# Designing a nanobody against a polyketide cyclase

A tryptophan on one helix is the landmark of this site on the polyketide cyclase from Paracoccaceae bacterium, and the starting nanobody reaches it with its CDR3 loop. All structures and binding effects described here, however plausible, are computed rather than measured.

Target sequence: MCSDFTSIRQNYDRALVAELPGGRTAYSYDGIDEFWMGLRASFPNAKFEVHHTIGLDEKMLSPRSAIRWSLSGKHDGLGAFGKPTGADVYIMGISHAEFGPRGIRREFTVFDEVAIWKQILLHSGEV

Starting nanobody: QVQLVESGGGLVRPGGSLRLSCAASGSPLLLFNLGWYRQAPGKQRELVARITVNGSTNYADSVKGRFTISRDNAKNAVYLQMNSLKPEDTAVYYCNAELVLRLRAEYWGQGTQVTVSS

Here is the predicted structure of the unmutated complex.
């Protein structure tokens, strides 16, 4: 598959602002990439699924859309959530994007990082 | 869940036209780059046309000037207008949707047959 047709970086405005879980803000694609890569590195075989979408494309406003998604599987990689434990995890999240003429200008993602740690710790018996 | 359903395929004479449609049930396509791919028997699947969320388009060299991709976010659909069809355009055409967010997700339709022959 040609990277030029599927390059995710090309979907983002260079002047993007992203608000991520934990009060974290990214001002570049590299910041967004590092965040999501860290998550997926902890759960590399987990199934990502989009459950619902909603969109707003009003003539006088920038288009906006959101998805409710899940990531479910095992804690079987080394990433943002430390050494793999084999814990089964379920992560529910919402991501919202606002589009400008050069791509995504604003992105907002929420999911409960503490709940992920709780699931990991319950597996290990350390709650 | 994103589900894509293609329609509009069929049998057409060389030089004729078809319009393929792809609709997503229950899911707005605003967060997706959309595309059409095709696969002839015994050949690898190849990109035909792609349209981004911002409306930028890209075409395979073999279809430039003859095919036009478009999207209608209000109707939750993507279209491929195919003009001046040739026998070598015969293939199963697949709709593709790729989530534009860094979180990677990709969805495919089941395909629609296009046959160009006399």
């Amino acid at each position: 598959m040609c990277s030029d047709f599927t390059s995710i970086r090309q979907n983002y405005d260079r002047a993007l602002v992203a608000e991520l879980p934990g009060g974290r803000t990214a001002y570049s694609y590299d910041g967004i990439d590092e965040f999501w890569m860290g998550l997926r590195a902890s759960f590399p075989n987990a199934k990502f699924e989009v459950h619902h979408t909603i969109g707003l494309d009003e003539k006088m406003l920038s288009p906006r859309s959101a998805i409710r998604w899940s990531l479910s599987g095992k804690h079987d990689g080394l990433g943002a959530f430390g050494k793999p434990t084999g814990a089964d995890v379920y992560i529910m999240g919402i991501s919202h994007a606002e589009f400008g003429p050069r791509g995504i200008r604003r992105e907002f993602t929420v999911f409960d990082e503490v709940a992920i740690w709780k699931q990991i710790l319950l597996h290990s018996g350390e709650v | 869940q994103v589900q894509l359903v293609e329609s509009g395929g069929g049998l057409v004479r060389p030089g004729g036209s078809l319009r393929l449609s792809c609709a997503a049930s229950g899911s707005p396509l605003l967060l997706f780059n959309l595309g059409w791919y095709r696969q002839a028997p015994g050949k690898q699947r190849e990109l035909v046309a792609r349209i981004t969320v911002n409306g930028s388009t890209n075409y395979a060299d073999s279809v430039k000037g003859r095919f036009t991709i478009s999207r209608d976010n209000a109707k939750n659909a993507v279209y491929l207008q195919m003009n001046s069809l040739k026998p070598e355009d015969t293939a199963v055409y697949y709709c593709n949707a790729e989530l534009v967010l860094r979180l990677r997700a990709e969805y495919w339709g089941q395909g629609t047959q296009v046959t160009v022959s006399s």

Numbering is sequential along each chain, not by an antibody scheme. Substitutions are always in the binder and are made on the current lead, the best design so far.

Design 1. What do Leu30→Ile, Leu31→Tyr, Arg102→Asn and Tyr107→Phe do together? Both leucines touch target Ser65, Arg102 pairs with target Asp33, and Tyr107 grazes target Val50. Result: Predicted affinity decreases. The binder cannot be placed reliably, so no contacts are available to explain the loss.

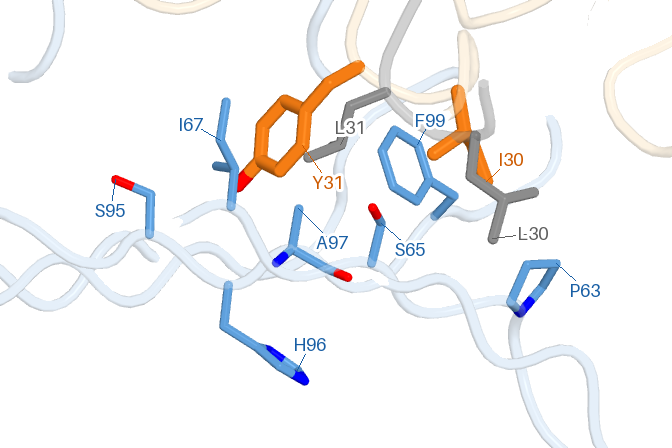
Leu31→Tyr and Leu30→Ile near target Ser65 and Phe99, with old side chains gray, new ones orange and target residues blue. Only one of the repeated predictions is pictured each time, with dashes for its possible hydrogen bonds; the description keeps to bonds found in a majority of the models.

Design 2. Binder Leu101 rests against target Ile67; what does Leu101→Ile do? Result: It decreases predicted affinity. Isoleucine only brushes target Tyr12, Ile67, Ser95 and Glu107, suggesting that its branching fits less snugly in this pose.

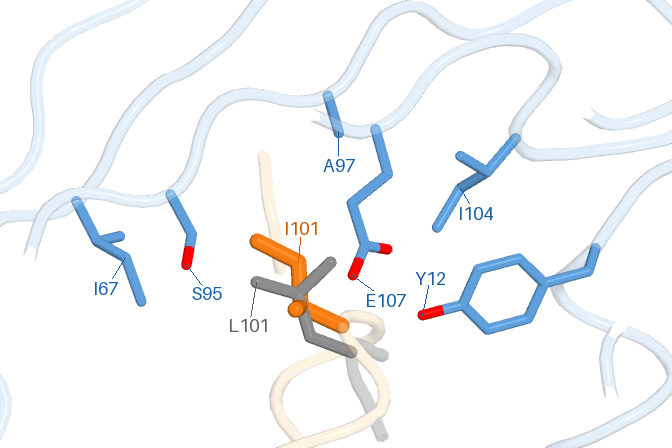
Leu101→Ile beside target Tyr12, Ile67, Ser95 and Glu107.

Design 3. Binder Arg102 touches target Ile8, Tyr29, Ile32 and Trp36, with hydrogen bonds to Tyr12 and Tyr29 and a salt bridge to Asp33. What follows from Arg102→Gly? Result: Predicted affinity increases greatly, and this becomes the current lead. Glycine merely skims target Trp36 and Phe48, while CDR1 rearranges its contacts and gains hydrogen bonds to target Thr6 and Thr53. Losing bulk or gaining backbone freedom may let the loops settle better.

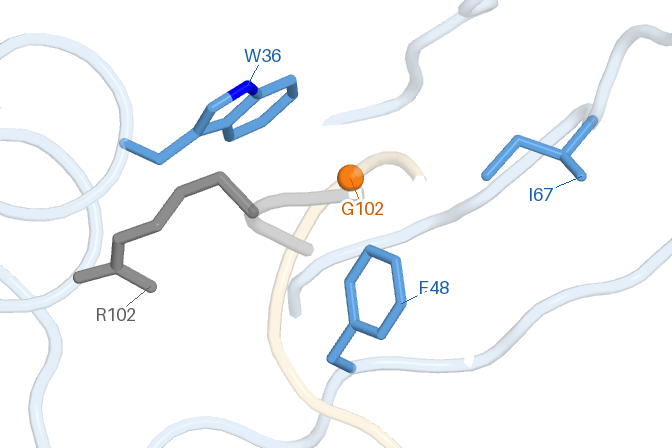
Arg102→Gly near target Trp36, Phe48 and Ile67, with the old binder overlaid on the new pose.

Design 4. How does Asn54→Val fare, given that the asparagine hydrogen-bonds to the backbone of target Gln10 and touches target Arg102? Result: Predicted affinity decreases. Valine lies against target Arg102 and Gly103, but its side chain cannot hydrogen-bond. That loss, or the accompanying changes in CDR1 contacts, may be responsible.

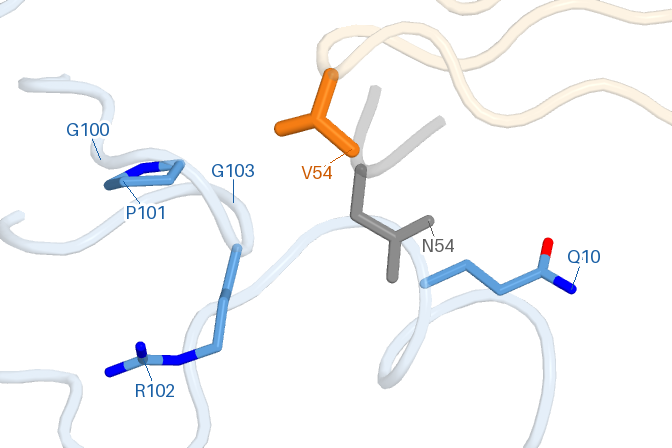
Asn54→Val beside target Gln10, Arg102 and Gly103.

Design 5. What about Leu30→Ser, Asn33→Met and Leu101→Ile together? Leu30 touches target Ser65 and Phe99, Asn33 hydrogen-bonds to target Thr6 and Asn11, and Leu101 meets target strand residues including Ile67 and Ser95. Result: An increase in predicted affinity makes this the current lead. The pose shifts, with Ser30 hydrogen-bonding to target Ser65, Met33 touching target Ser7 and Asn11, and Ile101 keeping leucine's partners. The altered setting may accommodate the isoleucine that hurt earlier, but no single substitution can take the credit.

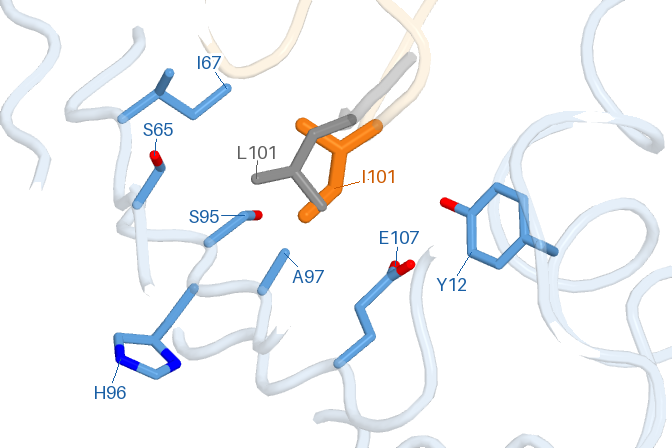
Leu101→Ile against target Ile67, Ser95, His96, Ala97 and Glu107.

Design 6. What happens with Pro28→Gly, Asn54→Val, Glu98→Leu and Glu106→Asp? Pro28 touches target Thr53, Asn54 meets target Pro101 through Gly103, Glu98 touches target Ile8, and Glu106 has no stable partner. Result: Predicted affinity increases, and all four enter the current lead. Gly28 grazes target Thr53, Val54 meets target Phe99 and Gly103, Leu98 covers target Phe5 and Ile8, and Asp106 hydrogen-bonds to target Ser3. Matching nonpolar side chains to nonpolar patches plausibly helps, though the contributions cannot be separated.

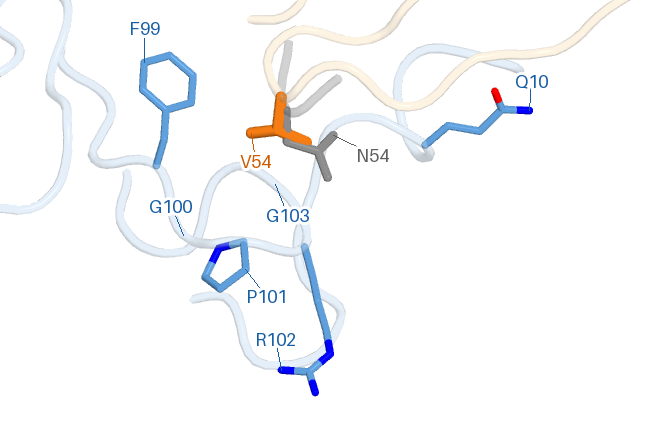
Asn54→Val near target Phe99, Pro101 and Gly103.

Design 7. Binder Leu103 nestles among target Trp36, Leu39, Arg40, Phe48 and Leu71. How does this pocket respond to Leu103→Tyr? Result: Predicted affinity holds about steady, so leucine stays. Tyrosine keeps those neighbors and hydrogen-bonds to the backbone of target Phe43. Binder Arg104 now lies near target Arg40, and their repulsion may offset any gain.

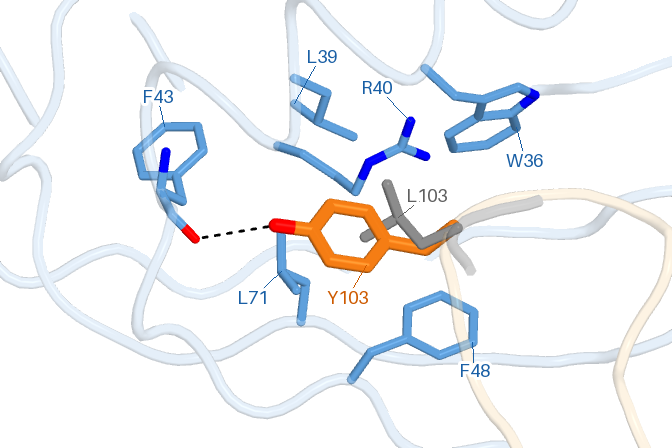
Leu103→Tyr among target Trp36, Arg40, Phe43 and Phe48.

Design 8. What comes of Leu98→Asp, Leu99→Trp, Ile101→Asn and Leu103→Met? The old side chains cover target Phe5, Ile8, Ile67 and the Trp36–Phe48 pocket. Result: Predicted affinity decreases sharply. In a shifted pose, Trp99 reaches target Trp69, but Asp98 loses target Phe5, Asn101 leaves target Ile67 for Trp36, and Met103 loses target Leu39 and Leu71. Placing polar groups on nonpolar surfaces is one likely cost.

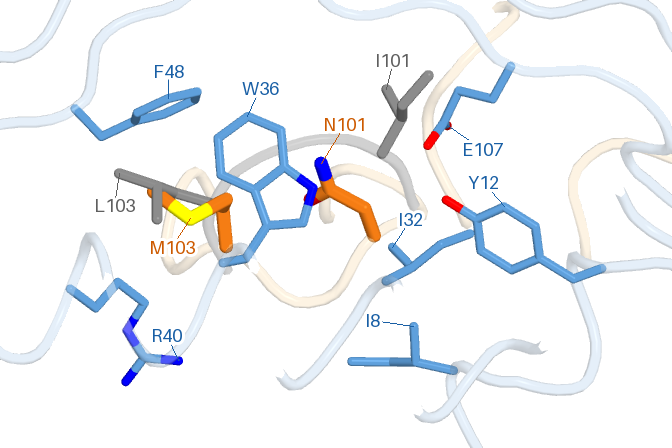
Leu103→Met and Ile101→Asn near target Trp36, Arg40 and Phe48.

Design 9. Binder Arg50 forms a salt bridge with target Asp4; what does Arg50→Gln change? Result: Predicted affinity is essentially unchanged, and arginine stays. Glutamine only grazes target Ser7, so the bridge seems to add little, as is common for charges that water can reach.

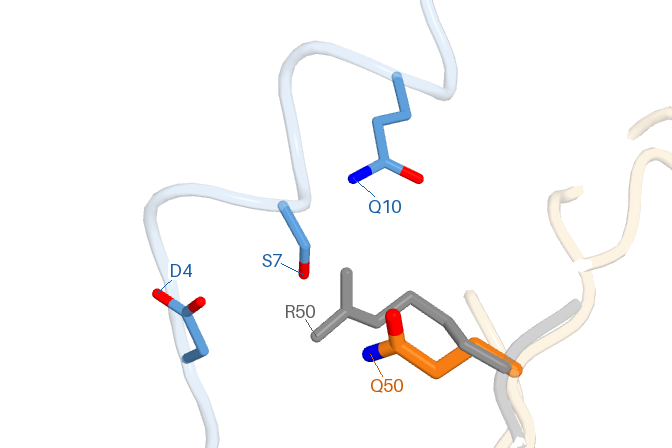
Arg50→Gln beside target Asp4, Ser7 and Gln10.

Design 10. How do the reversions Val54→Asn, Ile101→Leu and Gly102→Arg fare? Val54 touches target Phe99 and Gly103, Ile101 touches target Ile67, Ser95 and Glu107, and Gly102 skims target Trp36. Result: There is a large decrease in predicted affinity. Arginine regains target Tyr29 and Asp33, but binder positions 54, 101 and 103 lose target Phe99, Ile67 and Leu71, respectively. Taken with design 3, this suggests that arginine makes its contacts at its neighbors' expense.

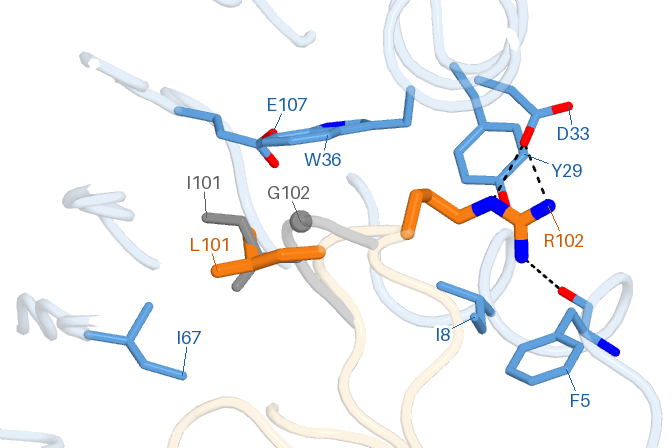
Ile101→Leu and Gly102→Arg near target Tyr29, Asp33, Trp36 and Ile67.

Design 11. Binder Asp106 hydrogen-bonds to target Ser3 and touches target Phe5. What is the effect of Asp106→Ile? Result: Predicted affinity stays level, and the current lead stands. Isoleucine rests on target Asp4 and Phe5, while binder Tyr37 gains a hydrogen bond to that Asp4, apparently an even trade.

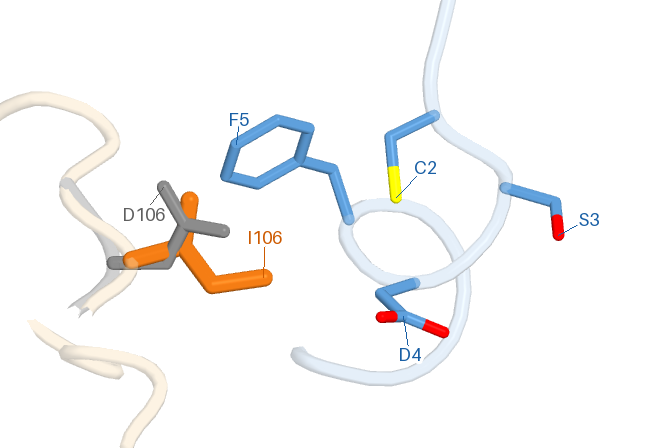
Asp106→Ile beside target Ser3, Asp4 and Phe5.

Design 12. What do Ser27→Arg, Leu103→Phe and Asp106→Asn bring? Ser27 hydrogen-bonds to target Thr53, Leu103 fills the pocket, and Asp106 bonds to target Ser3. Result: With predicted affinity about the same, none is kept. Arg27 only brushes target Thr53, Asn106 preserves the bond to target Ser3, and Phe103 occupies the pocket, its backbone bonding to target Arg40. Gains and losses may cancel.

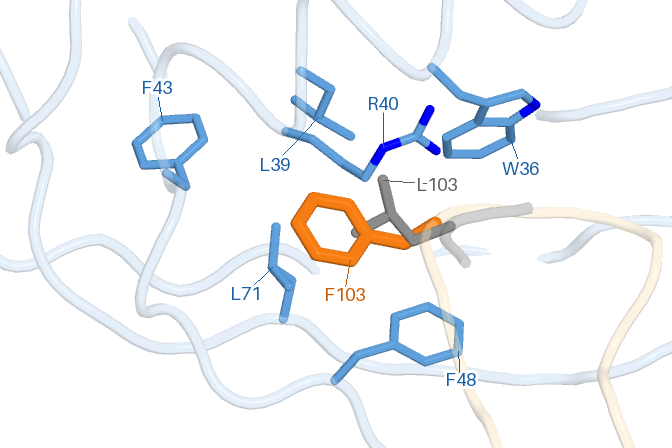
Leu103→Phe among target Trp36, Arg40, Phe48 and Leu71.

Design 13. Where do Gly28→Phe, Leu98→Gln and Leu103→Tyr take the design? Gly28 grazes target Thr53, Leu98 covers target Phe5 and Ile8, and Leu103 sits in the pocket. Result: Predicted affinity decreases. Phe28 engages target Thr53 and Ile54, but Gln98 only skims target Asp4, and Tyr103 misses target Trp36. Since that tyrosine alone is neutral, suspicion falls on lost packing at 98, though Phe28 may share the blame.

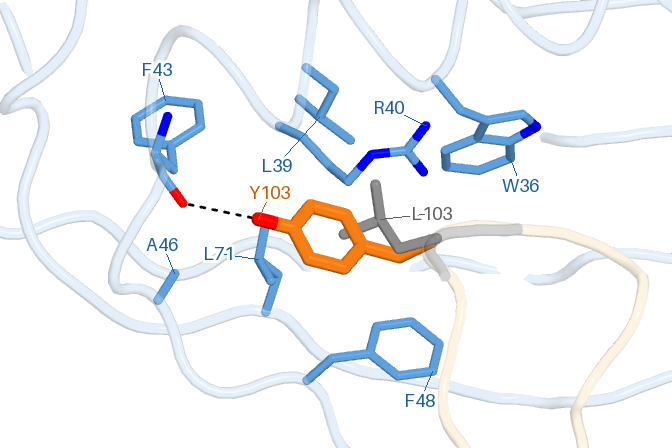
Leu103→Tyr near target Leu39, Arg40, Phe43 and Phe48.

Design 14. What follows from Ser30→Phe, Val54→Ser, Val100→Phe and Asp106→Gly? Ser30 and Asp106 hydrogen-bond to target Ser65 and Ser3, respectively, and Val54 touches target Phe99. Val100 touches target Ile8 and Asn11, its backbone bonding to target Tyr12. Result: Predicted affinity decreases steeply. Phe30 moves to target Asp57 and Phe100 to target Ile67, Ala97 and Ile104, while Ser54 and Gly106 find no lasting partner. The new packing probably cannot repay the lost bonds and contacts.

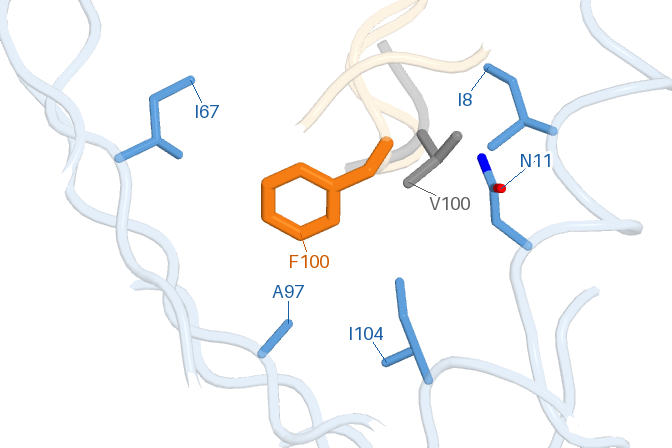
Val100→Phe among target Ile8, Asn11, Ile67, Ala97 and Ile104.

Design 15. Binder Arg104 touches target Phe5 and Met37 and pairs with target Asp33. What does the charge reversal Arg104→Asp do? Result: Predicted affinity scarcely moves, and arginine remains. Aspartate pairs with target Arg40 instead, so this helix seems to offer a partner for either charge.

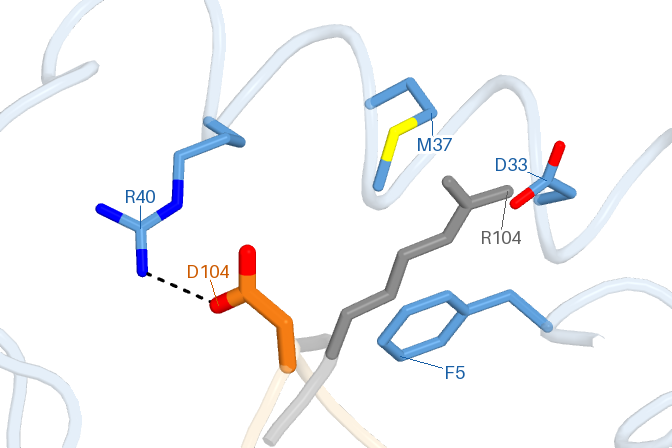
Arg104→Asp near target Asp33, Met37 and Arg40.

Design 16. What does Val100→Pro do, where valine touches target Ile8 and Asn11 and bonds through its backbone to target Tyr12? Result: It greatly decreases predicted affinity. Of these target partners, only Asn11 remains. Proline lacks an amide hydrogen and constrains the backbone, either of which could explain the lost bond.

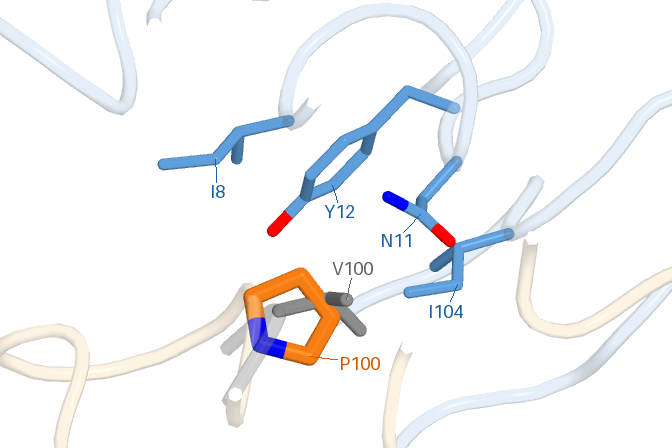
Val100→Pro beside target Ile8, Asn11 and Tyr12.

The best overall is design 6, with predicted affinity far above the start. It carries Pro28→Gly, Leu30→Ser, Asn33→Met, Asn54→Val, Glu98→Leu, Leu101→Ile, Arg102→Gly and Glu106→Asp.

Final nanobody: QVQLVESGGGLVRPGGSLRLSCAASGSGLSLFMLGWYRQAPGKQRELVARITVVGSTNYADSVKGRFTISRDNAKNAVYLQMNSLKPEDTAVYYCNALLVIGLRADYWGQGTQVTVSS

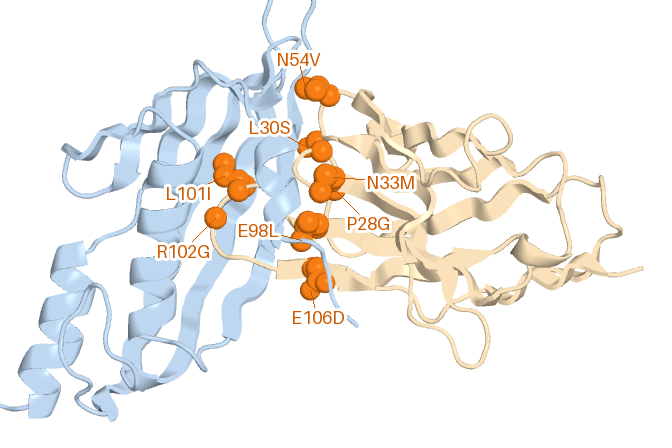
The whole final complex, with the target pale blue, the binder pale orange and side chains that differ from the start as orange spheres.

The predictions favor a largely nonpolar CDR3: Leu98 on target Phe5 and Ile8, Leu99 and Ile101 on target Ile67, and leucine or an aromatic ring at 103 in the target's Trp36–Phe48 pocket. The clearest preferences are for glycine over arginine at binder position 102 and for valine at 100, with its backbone bond to target Tyr12. Around this core, binder Ser30 offers a small polar partner to target Ser65, and Met33 and Val54 add packing. These three succeed only as parts of combinations, and Val54, like Ile101, lowers predicted affinity when tried alone in an earlier setting.

The charges at binder positions 50, 104 and 106 appear negotiable. The predictions argue against proline at 100 and arginine at 102 and, less certainly because they come in groups, against polar residues at 98 and 101 and bulky rings at 30 and 100.